# Designing a minibinder against HypA

HypA is a bacterial maturation factor that helps deliver nickel to hydrogenases. The site addressed here combines an exposed β-strand edge near its C-terminus, a largely hydrophobic groove beside that strand, and a neighboring helical surface.

Target sequence: MRSSARWKRKIIMHEVSIALGMAEELMRIARDNQARKITHIKLKIGKMSGIVTDSLIFAFDAIKSDYPLLSSALISIEEVPLVFKCSQCGENFEEDNLSFSSCPECKSYSLKLVSGEEQHIENVEVEV

Starting binder sequence: QKKIIPAPDVRLRPTEETGIKGLEFLKRMAKENGKSEEDRKEWEQIIANWEAGFAEFLKNPPQ

In silico complex, binder last:
Amino acid sequence: MRSSARWKRKIIMHEVSIALGMAEELMRIARDNQARKITHIKLKIGKMSGIVTDSLIFAFDAIKSDYPLLSSALISIEEVPLVFKCSQCGENFEEDNLSFSSCPECKSYSLKLVSGEEQHIENVEVEV
Amino acid sequence: QKKIIPAPDVRLRPTEETGIKGLEFLKRMAKENGKSEEDRKEWEQIIANWEAGFAEFLKNPPQ
Repeated sequence: MRSSARWKRKIIMHEVSIALGMAEELMRIARDNQARKITHIKLKIGKMSGIVTDSLIFAFDAIKSDYPLLSSALISIEEVPLVFKCSQCGENFEEDNLSFSSCPECKSYSLKLVSGEEQHIENVEVEV
Repeated sequence: QKKIIPAPDVRLRPTEETGIKGLEFLKRMAKENGKSEEDRKEWEQIIANWEAGFAEFLKNPPQ
């Protein structure tokens, strides 16, 4: 347990729940594939997902010893950028935050979200 | 022998089961780490917040 006060407060509640759900799904995947253990888990996490990636890794590391096939599993995360497409001119553009709400090319506010809300497992590496 | 299994349909989101298991996990952490009066009160608040959030989750489960 690191920095216990900060760890205890808010961040852990969402990420602990997500980590537990992930662990249950991973156990099912491993059993369905007759795996001896899971060694690596690749996740896709979008900028707008609401998941704090460092907190998710910390939460998973705290719970994984309770799951026989996950005890040595490692997580890697592909952080997916927030990307919009302008419906007016078709320009795709990456955004660092939501404070800008218009197309940088034509100044239209007619924008469609292309990526940034991902929150799923991409793949799992197992030993059989 | 190593094998890569695609699982792109597995979403990372809370469920009723994870709410129950999360509460049990937090209670264990509080017992193991709540040594001082200040720590114990902080853990009690963390657990109370979880219980309130879980009660709200049960009323309005996500799609």

The 63-residue binder begins with a strand that pairs with the target's strand edge. A loop then follows the groove, and two helices rest on the helical surface. All complexes described here are computational models, so the contacts and binding outcomes are predicted rather than measured. Each variant is made from, and compared with, the parent sequence, meaning the best binder design up to that point.

## 1. Gln1Val and Gly22Ile

Together, Gln1Val and Gly22Ile score below the parent sequence and are dropped. In the parent, binder Gln1 forms a backbone hydrogen bond with target Val128, while Gly22, in the binder's first helix, only grazes target Leu20. The variant cannot be placed reliably on the target, so the cause remains unclear.

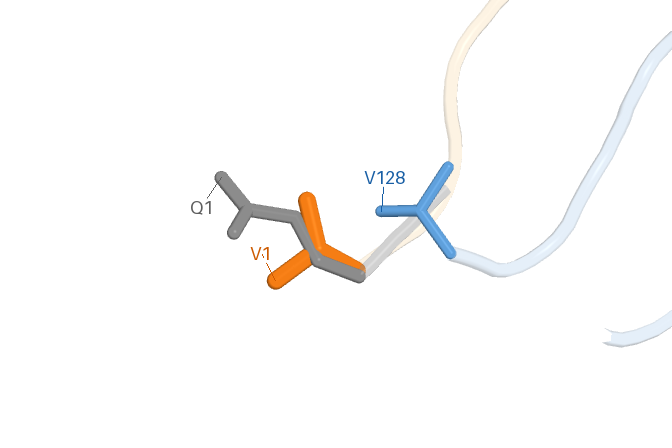
Gln1Val beside target Val128, with the old side chain in gray, the new one in orange and target residues in blue. The close-ups each come from a single predicted structure, whose polar contacts are dashed; only those that persist from model to model count as bonds in the text.

## 2. Pro8Lys

The loop edit Pro8Lys scores about level with the parent sequence. Proline has little contact with the target strand, whereas lysine lies against target His120, forms a salt bridge with Glu122 and makes a backbone hydrogen bond with Ile121. These additions bring no clear predicted benefit, and proline stays.

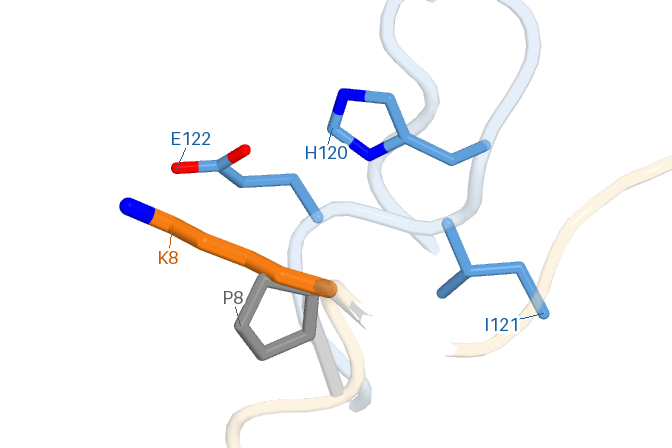
Pro8Lys alongside target His120, Ile121 and Glu122.

## 3. Leu12Val

Leu12Val is predicted to impair binding and is not kept. This loop leucine sits among target Ile18, Met22, Leu43, Gln119 and His120, and hydrogen-bonds to Gln119 through its backbone. The shorter valine probably fills this pocket less well, although there is no dependable model of the variant complex to confirm it.

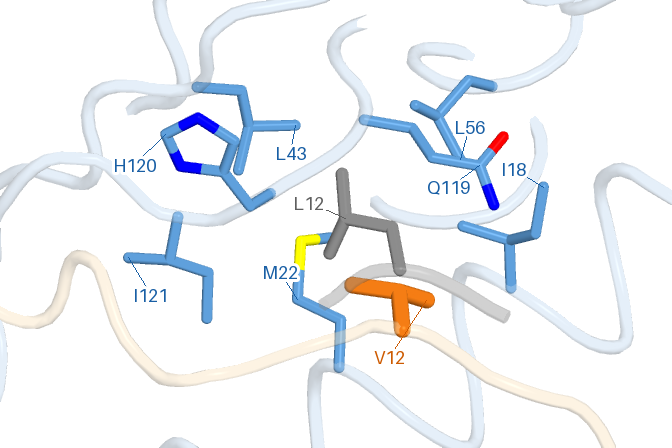
Leu12Val among target residues including Ile18, Met22, Leu43 and Gln119.

## 4. Trp50Tyr

Trp50Tyr, in the second helix, far outperforms the parent sequence in silico. Tryptophan contacts target Met13, Val16 and Ser17, and tyrosine keeps Met13 and Val16. Elsewhere, the backbone of binder Gly19 gains a hydrogen bond to target Ser17, and binder Pro14 and Phe54 reach target Ile18 and Met13, respectively. Binder Phe25 loses target Val16.

The smaller ring may let both binder helices settle more favorably while still covering the hydrophobic patch. Tyr50 is carried forward.

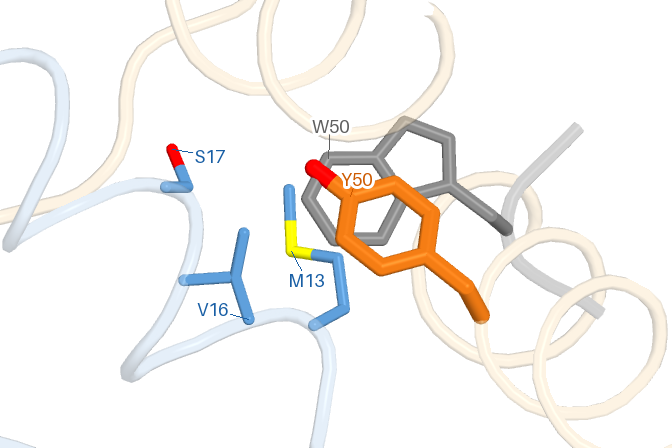
Trp50Tyr with target Met13, Val16 and Ser17.

## 5. Leu12Val and Phe25Arg

The combination of Leu12Val and Phe25Arg is far inferior by the score and is discarded. Valine retains target Ile18, Met22 and Gln119 but no longer reaches Leu43, Ile45 or His120. In the first helix, arginine trades phenylalanine's packing against target Ala62 and Ile63 for contact with Leu20 and a salt bridge to Asp66. Variant 3 suggests that valine contributes to the decline, but arginine's share is unknown.

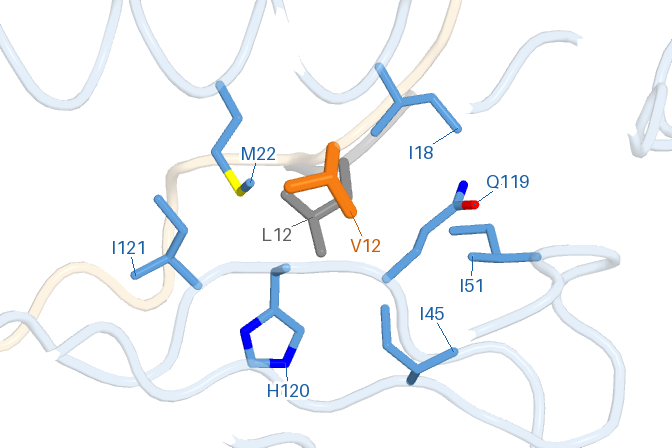
Leu12Val surrounded by target residues including Ile18, Met22, Ile45 and Gln119.

## 6. Tyr50Asp

Tyr50Asp is predicted to diminish binding sharply. Aspartate still touches target Met13 but loses Val16, and binder Phe57 also parts from Met13. New contacts from binder Thr18 to the backbone of target Ser17, and from binder Leu23 to target Met13, do not compensate. A short, charged side chain is probably a poor cover for this nonpolar patch, so tyrosine remains.

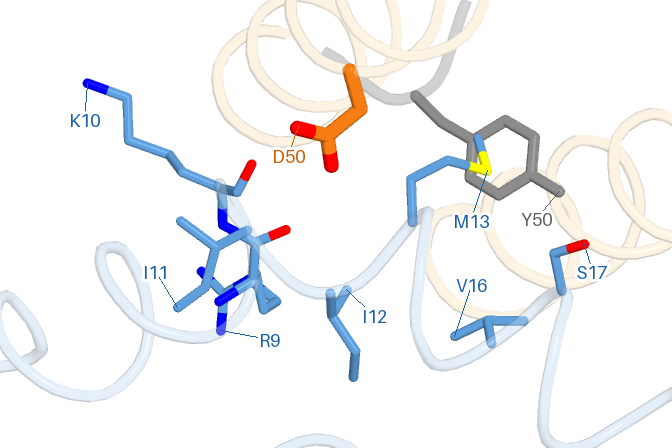
Tyr50Asp near target residues including Arg9, Met13, Val16 and Ser17.

## 7. Pro8Tyr and Gly19Ser

With Pro8Tyr and Gly19Ser, the binder scores above the parent sequence. In the loop, tyrosine rests against target Glu122, which proline only brushes. In the first helix, serine preserves glycine's backbone hydrogen bond to target Ser17 and adds another through its hydroxyl.

Either the added packing or the hydrogen bond could account for the gain, since neither edit is tested alone. Both join Tyr50 in the parent sequence.

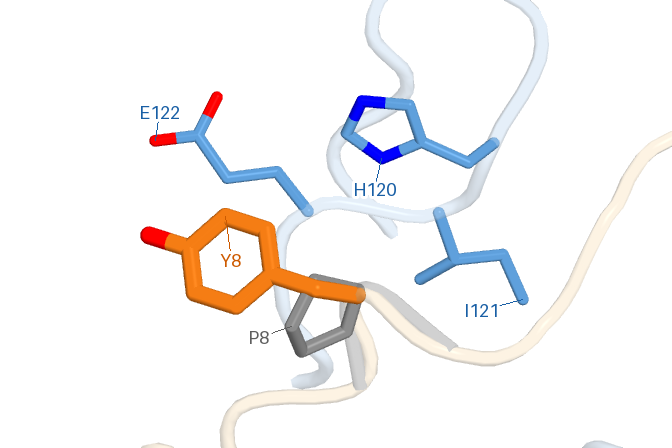
Pro8Tyr next to target His120, Ile121 and Glu122.

## 8. Leu26Trp

Leu26Trp underperforms by a wide margin in silico and is set aside. Leucine, in the first helix, lies against target Trp7, while the replacement contacts target Val16 instead. Binder Trp43 and Ile46 also gather around target Trp7, so the bulky indole may not fit a hydrophobic cluster that accommodates leucine.

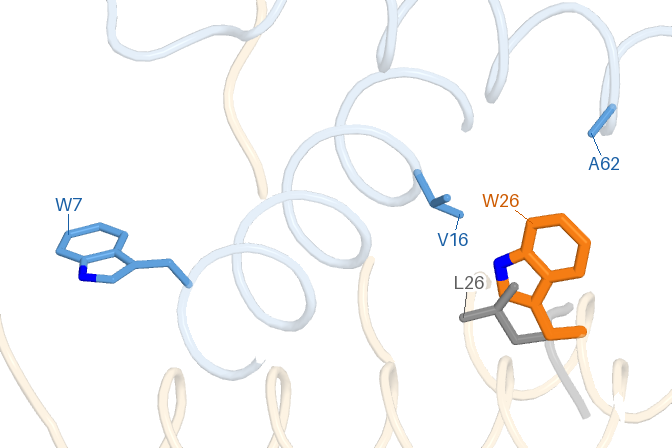
Leu26Trp with target Trp7, Val16 and Ala62.

## 9. Tyr50Trp

The reversion Tyr50Trp scores far below the parent sequence. Here tryptophan contacts target Met13 but not Val16, and binder Phe57 loses its contact with Met13. Taken with variants 4 and 6, this suggests that the position needs a ring large enough to cover the patch yet small enough to leave room for its neighbors. Tyr50 is retained.

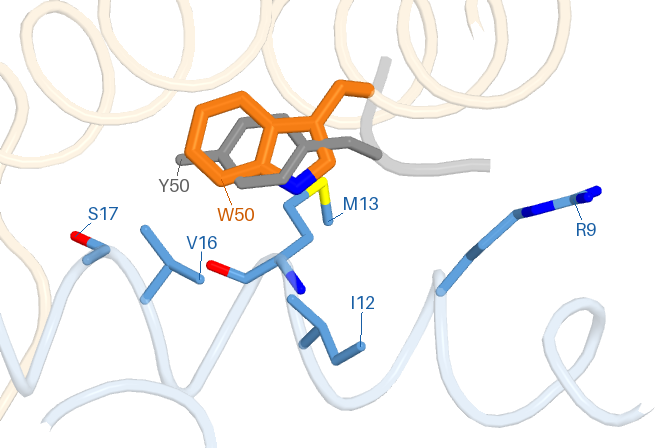
Tyr50Trp beside target Arg9, Ile12, Met13, Val16 and Ser17.

## 10. Lys3Ile

Lys3Ile leaves predicted binding essentially unchanged and is not adopted. Both residues maintain strand pairing with target Val126 and contact Val128. Isoleucine gives up lysine's hydrogen bond to target Asn33 but adds packing against Val126, and binder Gln1 now leans on target Val128. The polar loss and the packing gains may roughly cancel.

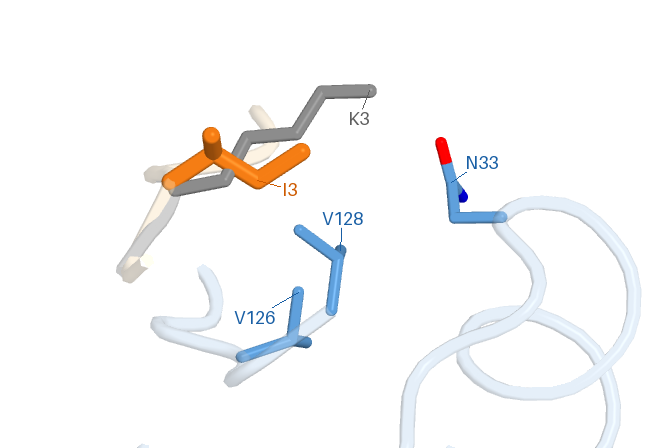
Lys3Ile with target Asn33, Val126 and Val128.

## 11. Thr18Gln and Phe25Val

Thr18Gln and Phe25Val, both in the first helix, are together predicted to impair binding severely. Glutamine hydrogen-bonds to target Glu24, replacing threonine's bond to Ser17. Valine keeps target Ile63 but exchanges Ala62 for Val16 and Leu20. Binder Ser19 also loses its hydrogen bonds to target Ser17, and binder Tyr50 loses target Val16.

New contacts, such as binder Met29 with target Ala62, suggest that the helix shifts at the expense of these interactions. The effects of the two edits cannot be separated, and neither is kept.

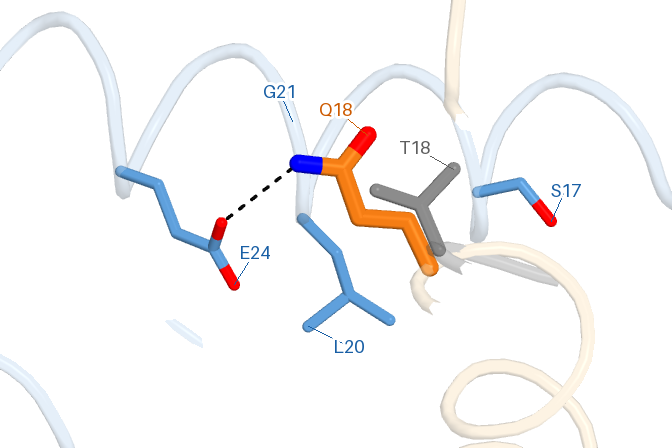
Thr18Gln facing target Ser17, Leu20, Gly21 and Glu24.

## 12. Val10Tyr

By the score, Val10Tyr is comparable to the parent sequence. Tyrosine preserves this loop position's contacts with target Glu25 and Ile121, including the backbone bond to Ile121. It also reaches target Met22 and hydrogen-bonds to the backbone of Gly21, while binder Leu12 picks up target Ile51. There appears to be room for a ring but little reward for it, and valine stays.

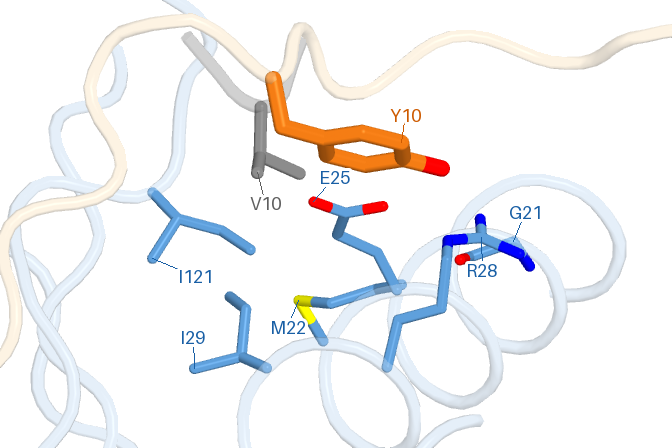
Val10Tyr among target residues including Gly21, Met22, Glu25 and Ile121.

## 13. Arg13Lys

Arg13Lys makes no appreciable difference in silico. Either side chain only skims target Ile18 and Gln119, so a swap that preserves charge at this loop position probably has little to disturb. The parent sequence keeps arginine.

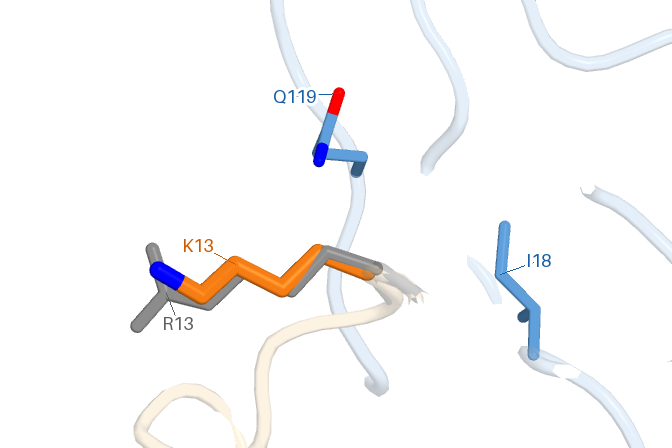
Arg13Lys near target Ile18 and Gln119.

## 14. Leu12Phe

Leu12Phe is greatly inferior to the parent sequence by the score and is rejected. Phenylalanine keeps most of leucine's neighbors and adds target Ile51 and Ile121, but it loses Ile45 and the backbone-to-backbone hydrogen bond with Gln119. The ring may push the loop out of alignment with the target strand. Since valine also scores below leucine, the pocket seems to select for shape as well as hydrophobicity.

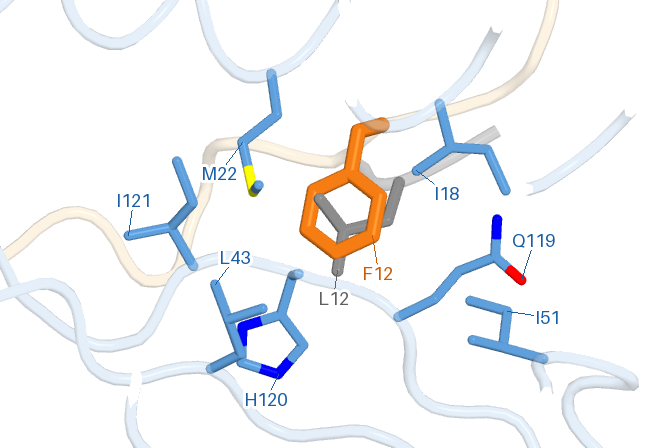
Leu12Phe amid target residues including Ile18, Met22, Leu43, Ile51 and Gln119.

## 15. Lys2Arg and Lys3Ile

Pairing Lys2Arg with Lys3Ile gives about the same score as the parent sequence, and neither is carried forward. Where binder Lys2 simply lies against target Glu125, arginine forms salt bridges with Glu125 and Glu127 and touches Thr39. Isoleucine again exchanges the bond to target Asn33 for packing against Val126. The salt bridges may add little because water competes for charged groups at the surface.

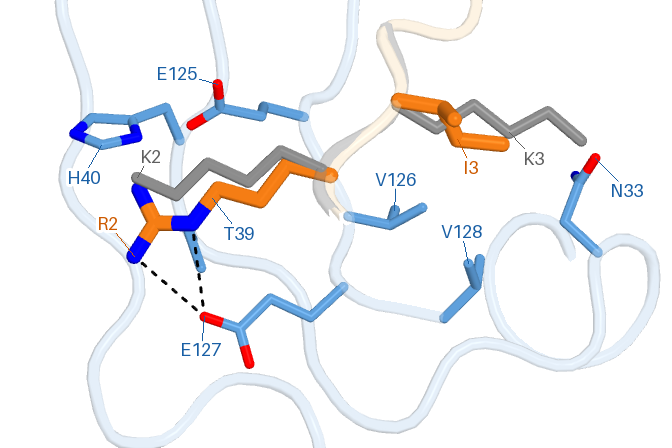
Lys2Arg and Lys3Ile with target residues including Asn33, Thr39, Glu125, Val126 and Glu127.

## 16. Ile4Met

Ile4Met is predicted neither to improve nor to impair binding noticeably. Methionine lies across target Asn123 and Glu125 just as isoleucine does. This polar face of the target strand apparently offers nothing more to a longer hydrophobic side chain, and isoleucine remains.

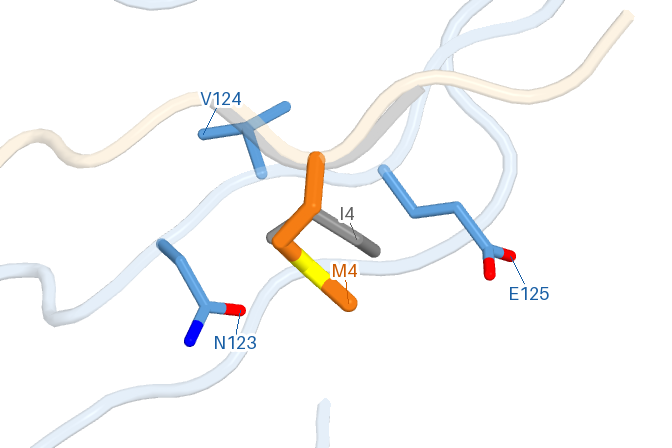
Ile4Met opposite target Asn123, Val124 and Glu125.

## 17. Gly53Phe

Gly53Phe, in the second helix, underperforms the parent sequence in silico and is dropped. Glycine scarcely meets target Met13. The new ring contacts target His14, and binder Phe54 gains His14 and Ser17. However, binder Pro14 loses target His14, binder Tyr50 loses target Val16, and binder Leu12 loses a hydrogen bond to target Gln119. The added bulk seems to displace existing interactions.

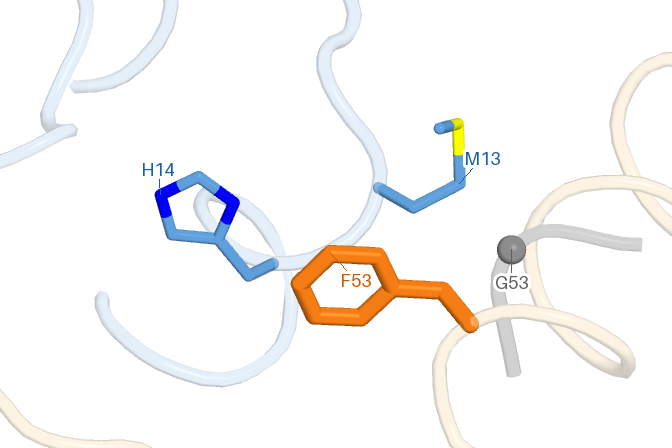
Gly53Phe beside target Met13 and His14.

## The final design

The best design overall is variant 7, which carries Pro8Tyr, Gly19Ser and Trp50Tyr. It scores far above the starting binder, and its interface is predicted with confidence.

Final binder sequence: QKKIIPAYDVRLRPTEETSIKGLEFLKRMAKENGKSEEDRKEWEQIIANYEAGFAEFLKNPPQ

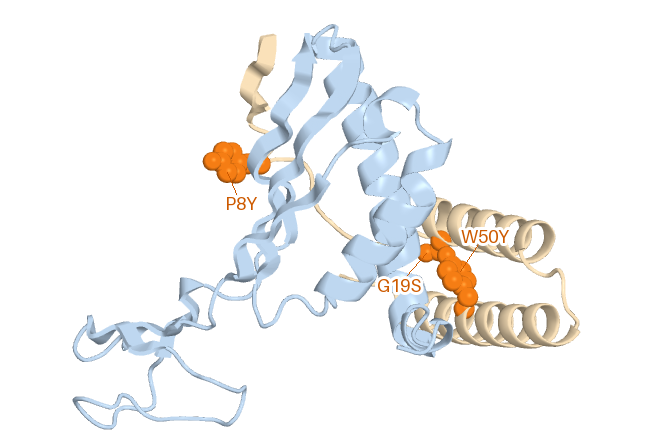
The final complex, with the target in pale blue, the binder in pale orange and the side chains that differ from the start as orange spheres.

## What HypA wants from a binder

The predictions favor a strand and loop whose backbone pairs with the target between Gln119 and Val128, through binder positions 1, 3, 5, 7, 10 and 12. The key side chain along this stretch is binder Leu12, whose size and shape appear to suit the pocket lined by target Ile18, Met22, Leu43 and Ile45. Binder positions 2, 3, 4, 10 and 13 tolerate the edits tried, but extra packing or salt bridges there bring no clear predicted gain.

On the helical surface, the models favor tyrosine at binder position 50, over target Met13 and Val16, and leucine at binder position 26, against target Trp7. The preferred design also has small hydroxyl residues at binder positions 18 and 19 bonding to target Ser17, binder Phe25 on target Ala62 and Ile63, and binder Tyr8 on target Glu122. Support for these four comes only from paired edits.

The predictions argue against valine or phenylalanine at binder position 12, aspartate or tryptophan at 50, and bulky rings at 26 or 53. They also disfavor adding contacts at the cost of the existing backbone pairing or hydrophobic fit.